Changing an antibody Fv against a yippee-like protein

The target was Protein yippee-like, from the plant subfamily Solanoideae. Its site was a surface of beta strands and adjoining loops, with exposed backbone, several glutamates and a small nonpolar patch beside an arginine.

Target sequence: MDKSVGLRGYCCFNCRNIVADHNDIINKEFLGIHEKGRGRAFLFSHAINVVEEPPYYIIMITGPHVVSDILCAECGKNLGWKYQRSFREVNKYKEGKIVLVKYNIIKV

Starting antibody Fv: VH: EVQLVESGGGLVQPGGSLRLSCAASGFTSPVGYMHWVRQAPGKGLEWVGWIRPGNGKTNYADSVKGRFTISADTSKNTAYLQMNSLRAEDTAVYYCARPIYKRGQGVTRSGTMSYWGQGTLVTVSS VL: DIQMTQSPSSLSASVGDRVTITCRASQDILNYLAWYQQKPGKAPKLLIYSASKLESGVPSRFSGSGSGTDFTLTISSLQPEDFATYYCQQAFGSSLTFGQGTKVEIK

A model of the two together, with the target as the first chain:
């Protein structure tokens, strides 16, 4: 049973599955160029009830990374990505962190 | 609770064909991957391939590429391994395996095999 | 393909011993490494995922460490039920690969 939902959470926009806790937000003004250029996203330290796709190399505006797409485990919607490796020192703090695009989630 | 049951193994001649099934019961995520892994007698584990049932995307080990095809019927929660042009070195116990998420868990990786079937034996011999 | 090399290929140890098994990848696989236990006649069982995370229901005497290319499975105090073959497996590449296995025998 997921007890964190009773405080402040974020759900998948499509199916309302709980995927993150408000207290895990690192950055509310994260720009998500990786997905279609829809800029606003949250950077989270943790997510729940999600599946990570196989990792891949990508060059973002911030430089090279290895990322995995993050899908809602209940419905399969792509919600964002996880940084697996960031090659520039300025981006190392992102490693292990999860971007959820604000368009794909709902605060509850 | 998730259970995986393989079926369809048996004796087949070299050059023959055989189709294996992997039936899943219990909840399965639409983004779950289904893997086939084989083990020749007295040998180690060898990954054969995977399918993502929701979109039909697949990938295969080089040793079976072009001879084996993985498919799925999501309405039956079942994946299939079609094996053609069988060779003696394909003799093995064939397992299906998958990652599965549980509610409340963090990030689940597609390449982690949390659940395994009991296996089905395929013997390729003249 | 990413090759996974385990050592040793086999070992004998007594109940209560600390056992260490290593696994080396032919390239950087970050923490995309899992450990499985397999007993004779049974399917493999997941022990450790993401290099160091313990699967639910697995005893805490099992632990994993490492990242990049060098990984270790440790059993802190070997028990009679730990007699088995252990496999590492990488999940970073487009193809998945297993190590050759390590057979652990209890004296």
């Amino acid at each position: 049973m997921d007890k964190s939902v009773g405080l402040r959470g974020y759900c998948c926009f499509n199916c309302r599955n709980i995927v993150a806790d408000h207290n895990d937000i690192i950055n509310k003004e994260f720009l998500g160029i990786h997905e279609k250029g829809r800029g606003r996203a949250f950077l989270f330290s943790h997510a729940i009830n999600v599946v990570e796709e196989p990792p891949y190399y990508i060059i973002m505006i911030t430089g090279p990374h290895v990322v995995s797409d993050i899908l809602c485990a209940e419905c399969g919607k792509n919600l964002g990505w996880k940084y697996q490796r960031s090659f520039r020192e300025v981006n190392k703090y992102k490693e292990g962190k999860i971007v959820l695009v604000k368009y794909n989630i709902i605060k509850v | 609770e998730v259970q995986l049951v393989e079926s369809g193994g048996g004796l087949v001649q070299p050059g023959g064909s055989l189709r294996l099934s992997c039936a899943a019961s219990g909840f399965t995520s639409p983004v779950g991957y289904m893997h086939w892994v084989r083990q020749a007698p007295g040998k180690g584990l060898e990954w054969v391939g995977w399918i993502r049932p929701g979109n039909g995307k697949t990938n295969y080990a080089d040793s079976v590429k072009g001879r084996f095809t993985i498919s799925a019927d999501t309405s039956k929660n079942t994946a299939y391994l079609q094996m053609n042009s069988l060779r003696a070195e394909d003799t093995a116990v064939y397992y299906c395996a998958r990652p599965i998420y549980k509610r409340g868990q963090g990030v689940t990786r597609s390449g982690t095999m949390s659940y395994w079937g009991q296996g089905t034996l395929v013997t390729v011999s003249s | 393909d990413i090759q996974m090399t385990q050592s040793p290929s086999s070992l004998s140890a007594s109940v209560g011993d600390r056992v260490t098994i290593t696994c080396r990848a032919s390239q950087d696989i970050l923490n995309y490494l899992a450990w499985y236990q397999q007993k004779p006649g049974k399917a493999p069982k997941l022990l450790i995922y993401s290099a160091s995370k313990l699967e639910s229901g697995v005893p805490s005497r099992f632990s994993g460490s490492g990242s990049g290319t060098d990984f270790t499975l440790t059993i802190s105090s070997l028990q009679p039920e730990d007699f088995a073959t252990y496999y590492c497996q990488q999940a970073f590449g487009s193809s998945l690969t297993f190590g050759q296995g390590t057979k652990v025998e209890i004296k």

Nothing here was measured, and every structure and outcome was a prediction. HC and LC mark the antibody's heavy and light chains, and residues without a prefix belong to the target. Numbering runs sequentially along each chain and follows no antibody scheme.

In the starting model, CDR-H3 lay along the target from N49 to E52, held by backbone hydrogen bonds. HC R109, HC R52 and HC R103 formed salt bridges with E52, E53 and E74 respectively, while the light chain covered P55, Y57, Q84 and R85. Each round was made from, and compared with, the best design so far, called the parent sequence.

Round 1, HC S29D + HC Y101R + HC G106R, was predicted to diminish binding greatly. HC D29 lost the serine's hydrogen bond to the backbone of A73. HC R101 still lay against A73 but gave up the tyrosine's packing and hydrogen bond with E74, so a positive charge near that glutamate did not guarantee a salt bridge. HC R106 reached H46, apparently too little compensation.

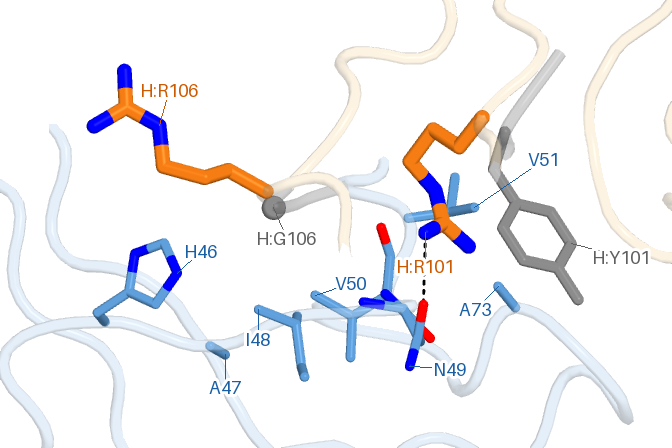
HC Y101R + HC G106R near H46, N49 and A73, with old side chains gray, new ones orange and target residues blue. Dashes in these pictures mark polar contacts in a single prediction; the text goes by what most predictions agree on, which may be fewer bonds.

With HC P30N + HC R109D + HC S110A in round 2, predicted affinity fell steeply. The aspartate turned a salt bridge with E52 into a meeting of negative charges, the likeliest cause. HC N30 also lacked the proline's fit against E74 and C75, whereas HC A110 preserved the backbone bond to E52.

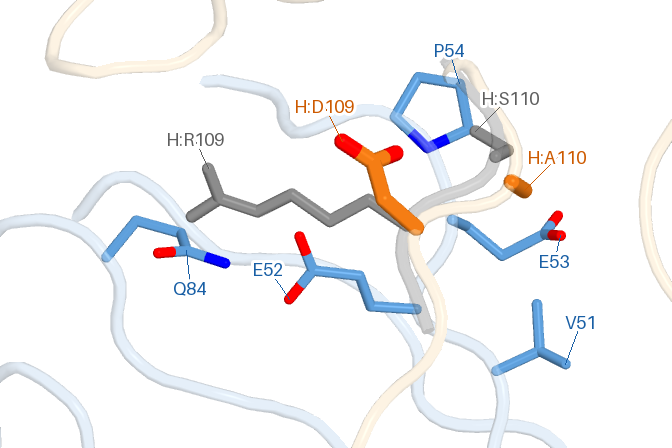
HC S110A + HC R109D beside V51, E52, E53 and P54.

Round 3 brought HC Y101M + LC D28Y + LC L30P, which underperformed badly in silico. The methionine left A73 and E74 and only grazed V51. LC Y28 rested against R85 but could not replace the aspartate's charge pairing, and LC P30 withdrew from Q84 and R85. With losses on both chains, no single change could be blamed.

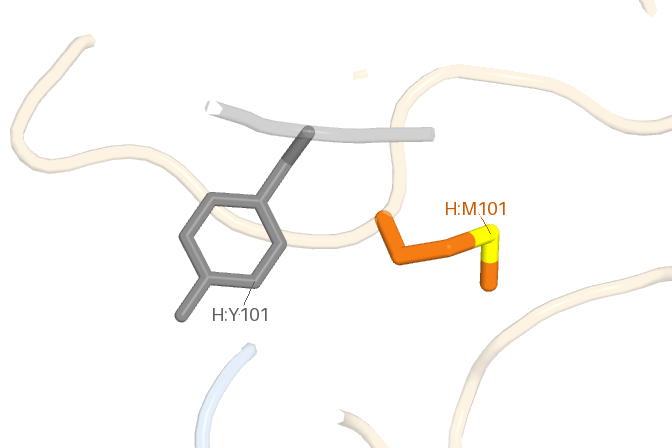
HC Y101M, with the old binder overlaid on the new pose and no target residue near enough to draw.

In round 4, HC F27I + HC Y101V + LC F92L was expected to be a much weaker binder. Each aromatic ring gave way to a smaller aliphatic group. HC V101 kept A73 but lost E74, LC L92 kept P55 but lost Y57, and a faint contact between HC F27 and E74 disappeared. Nonpolar character seemed insufficient without the reach of the rings.

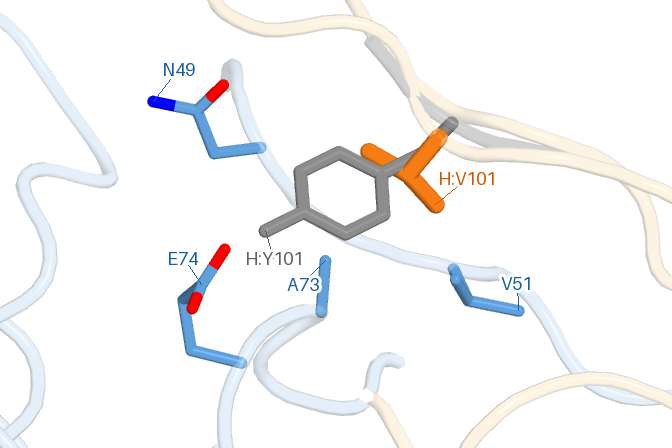
HC Y101V among N49, V51, A73 and E74.

Round 5 combined HC R103V + HC G106F + LC L30H, and predicted affinity dropped sharply. The complex could not be modelled reliably, so the new contacts were unknown. Valine could not have maintained the salt bridge from HC R103 to E74, and the other changes replaced a glycine skimming A47 through V50 and a leucine resting on Q84 and R85.

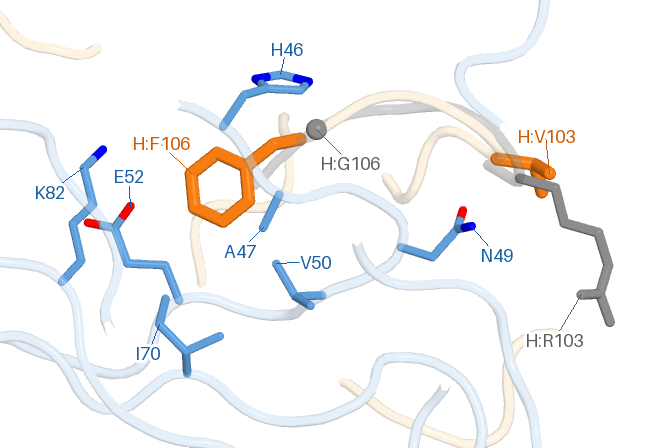
HC G106F + HC R103V shown with H46, A47, N49, V50 and E52.

HC S29Y + HC V31F + HC Y101H, in round 6, left predicted affinity about the same. HC H101 lost E74 but hydrogen-bonded to the backbone of N49 and lay against N49, V50 and A73. HC Y29 traded the serine's bond to A73 for bonds to N17 and N49, and covered A73 and E74. HC F31 retained L71 and G76 while losing V51 and A73. Gains plausibly offset losses, and the parent sequence stayed.

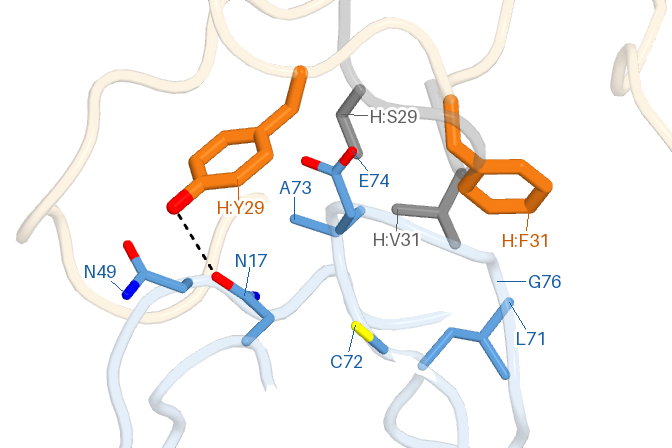
HC V31F + HC S29Y near N17, N49, L71, A73 and E74, with the old binder overlaid on the new pose.

Round 7, HC G54L + HC Q105S + LC L30I, was predicted to boost binding. LC I30 held Q84 and R85 and added V66, a natural partner for a branched nonpolar side chain. HC L54 brushed G76, where glycine had made no lasting contact, and HC S105 kept the backbone bond to N49, which needed no long side chain. The gain came despite HC P30 losing E74 and HC V31 losing L71, and it could not be assigned to one change. All three were carried into the new parent sequence.

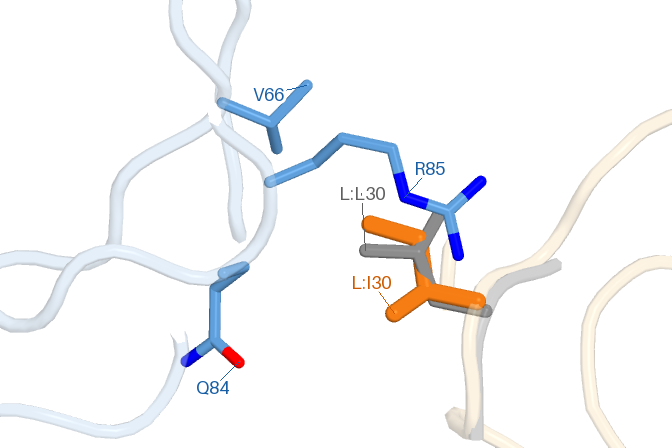
LC L30I beside V66, Q84 and R85.

For round 8, HC S29H + HC V107L + HC S110K, the expectation was a far weaker binder. HC H29 added contacts with E74, and HC L107 extended to K82. However, HC K110 lost the serine's hydrogen bonding to the backbone of E52 and settled against P54, which HC Y33 no longer covered. Disturbing the backbone pairing probably cost more than the added contacts returned.

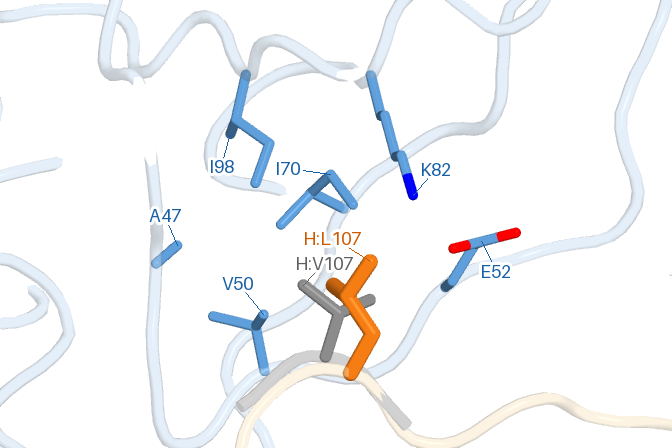
HC V107L among V50, E52, I70, K82 and I98.

Round 9 introduced HC R103H + HC G104Q + HC V107H and underperformed by a wide margin in silico. In the parent sequence, HC R103 had engaged E74 and N17, the backbone of HC G104 had bonded to N49, and HC V107 had sat on V50 and E52. All of this was lost, along with the packing of HC Y101 against N49 and A73, suggesting that much of CDR-H3 had loosened.

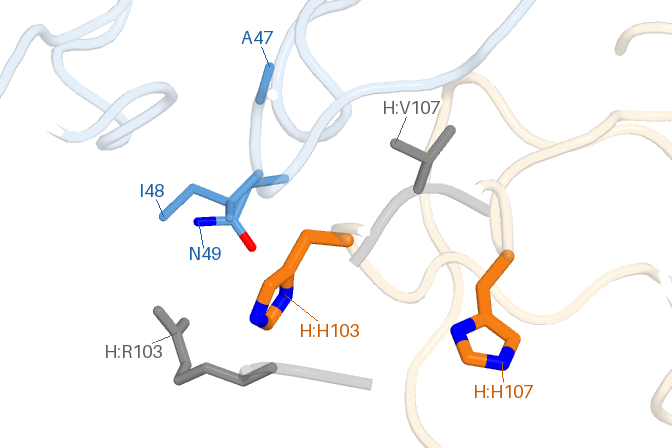
HC V107H + HC R103H near A47, I48 and N49, with the old binder superimposed on the new pose.

After HC Y101F + HC R109Q + HC S110L in round 10, predicted affinity fell. Phenylalanine preserved the ring contacts with N49, A73 and E74 but had no hydroxyl to bond with N49 and E74. HC Q109 stayed against E52 without a salt bridge. HC L110 lay along V51 to E53 but lost the backbone bonding, and HC Y33 stopped packing against E53. Close fit apparently did not substitute for the polar interactions.

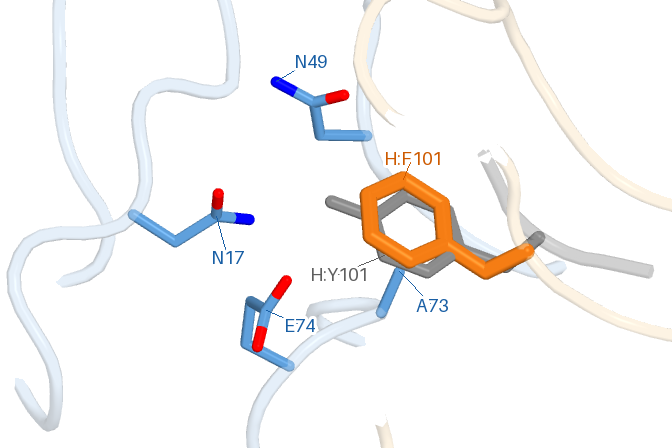
HC Y101F beside N17, N49, A73 and E74.

The changes in round 11, HC Y101S + HC K102H + LC I30Q, were predicted to diminish binding severely. Serine was too short to span N49, A73 and E74 as the tyrosine had, and HC R103 lost its bond to N17. The polar LC Q30 left V66 and only skimmed Q84 and R85. HC H102, like the lysine, hardly met N49, so the other two changes were the likelier causes.

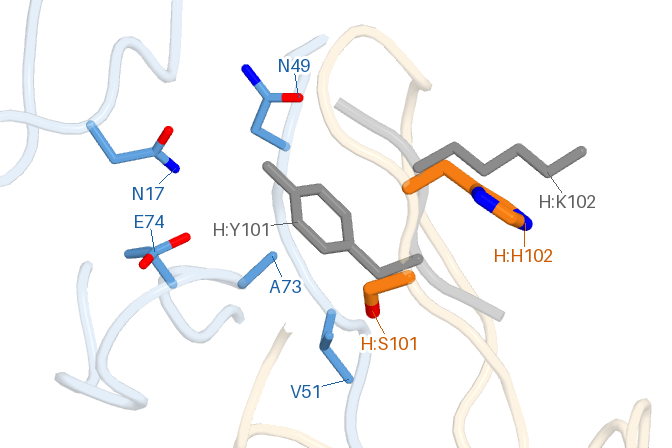
HC Y101S + HC K102H near N17, N49, A73 and E74.

Round 12, HC S29R + HC Y101D + HC G104L, was expected to give a weaker binder. Neither HC D101 nor HC L104 held on to the target, and HC R103 lost both N17 and E74. Aspartate was probably a poor neighbour for E74, and leucine may have restricted a turn that glycine allowed. HC R29 formed its own salt bridge with E74, which perhaps limited the damage.

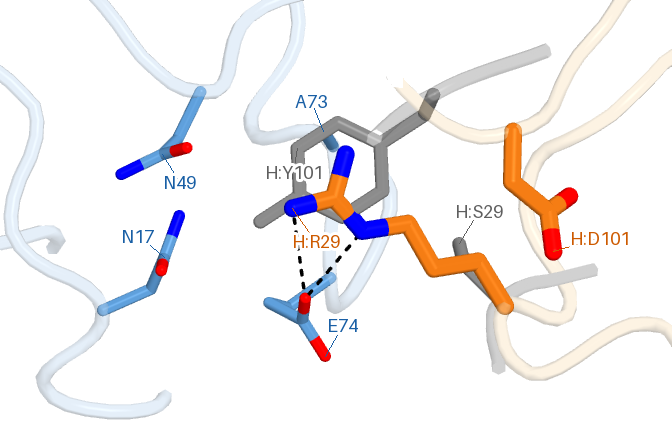
HC Y101D + HC S29R with N17, N49, A73 and E74.

In round 13, HC Y101T + LC Y32G + LC F92I sent predicted affinity far down. HC T101 made no lasting contact, and the salt bridge from HC R103 to E74 went too. LC G32 surrendered the ring packing on P55 and Q84 as well as hydrogen bonds to E52, S68 and Q84. LC I92 kept P55 but not V66, which the phenylalanine had reached in this parent sequence. New contacts elsewhere with A47 and P54 evidently fell short of replacing these.

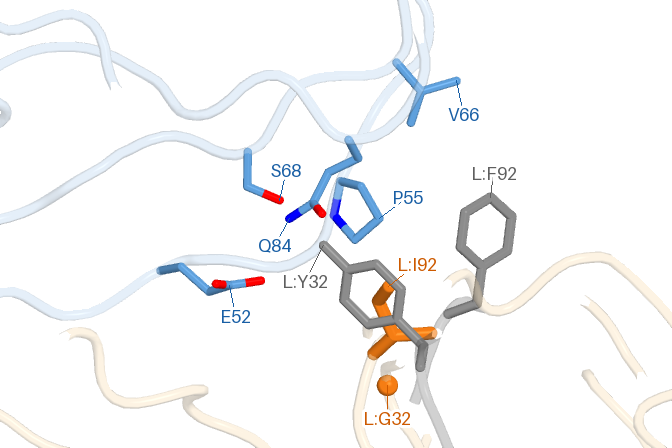
LC Y32G + LC F92I around E52, P55, V66, S68 and Q84.

Round 14 brought HC S110Q + LC Y32F + LC A91S, which outperformed the parent sequence in silico. Unlike the earlier lysine and leucine, HC Q110 kept the backbone pairing with E52, while also lying against V51 and E53 and hydrogen-bonding to E53. LC F32 shed the tyrosine's hydrogen bonds but stayed on P55 and Q84, suggesting that the ring mattered more there than the hydroxyl. LC S91, like the alanine, only grazed P55. Glutamine offered the most visible explanation, though it was never tested alone. All three changes were carried forward.

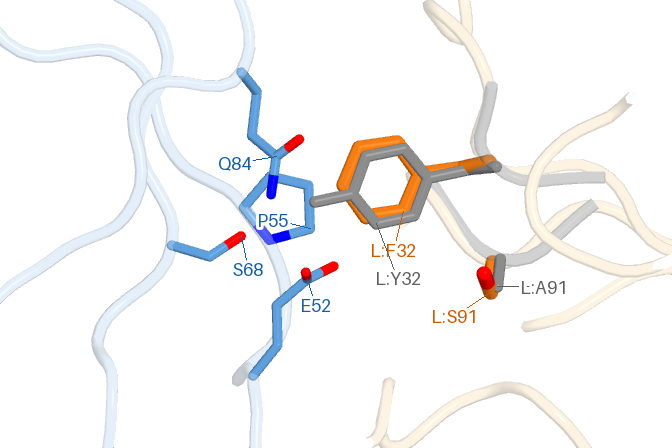
LC Y32F + LC A91S near E52, P55, S68 and Q84.

With HC S29G + LC I30L + LC F92Y in round 15, predicted binding was essentially unchanged. HC G29 lost the bond to A73, LC L30 lost V66, and LC Y92 kept P55 but lost Y57. The contacts did not explain why this cost so little, and the result cautioned against crediting round 7 to the isoleucine alone. The parent sequence was retained.

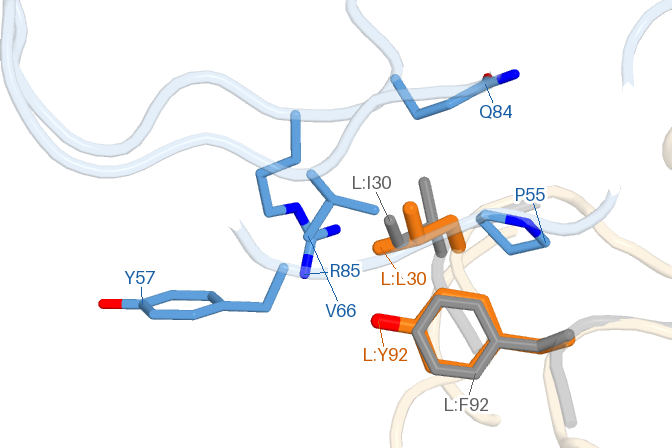
LC I30L + LC F92Y beside P55, Y57, V66, Q84 and R85.

The best design overall came from round 14 and carried HC G54L + HC Q105S + HC S110Q + LC L30I + LC Y32F + LC A91S. It was expected to be a stronger binder than the starting antibody, and its interface was modelled with confidence.

Final sequence: VH: EVQLVESGGGLVQPGGSLRLSCAASGFTSPVGYMHWVRQAPGKGLEWVGWIRPLNGKTNYADSVKGRFTISADTSKNTAYLQMNSLRAEDTAVYYCARPIYKRGSGVTRQGTMSYWGQGTLVTVSS VL: DIQMTQSPSSLSASVGDRVTITCRASQDIINFLAWYQQKPGKAPKLLIYSASKLESGVPSRFSGSGSGTDFTLTISSLQPEDFATYYCQQSFGSSLTFGQGTKVEIK

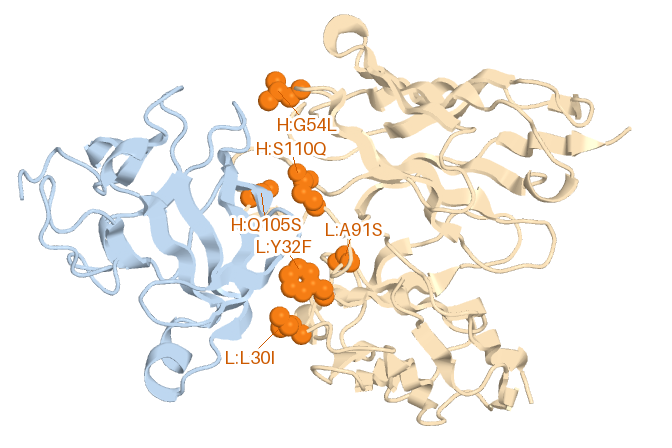
The whole final complex, with the target pale blue, the binder pale orange and side chains that differ from the start as orange spheres.

Taken together, the predictions favored a CDR-H3 whose backbone, from HC G104 to HC Q110, paired with the target between N49 and E52. They favored glycine at HC 104 and HC 106, a compact nonpolar residue at HC 107, and a glutamine at HC 110 that reached E53 without breaking the pairing. The best design retained complementary charges, with HC R109 against E52, HC R52 against E53, HC R103 against E74 and LC D28 against R85. Tyrosine looked best at HC 101, offering a ring to A73 and a hydroxyl to E74. Designs without it held level only once, when histidine took its place and HC Y29 covered the same loop. On the light chain, the favored arrangement was aromatic rings at LC 32 and LC 92 over P55, with isoleucine or leucine at LC 30 against Q84 and R85.

The predictions disfavored acidic residues facing E52 or E74, smaller replacements for the interface rings, bulky replacements for the CDR-H3 glycines, and side-chain contacts gained at the expense of backbone pairing. Because every round combined changes, each preference for a single position remained an inference.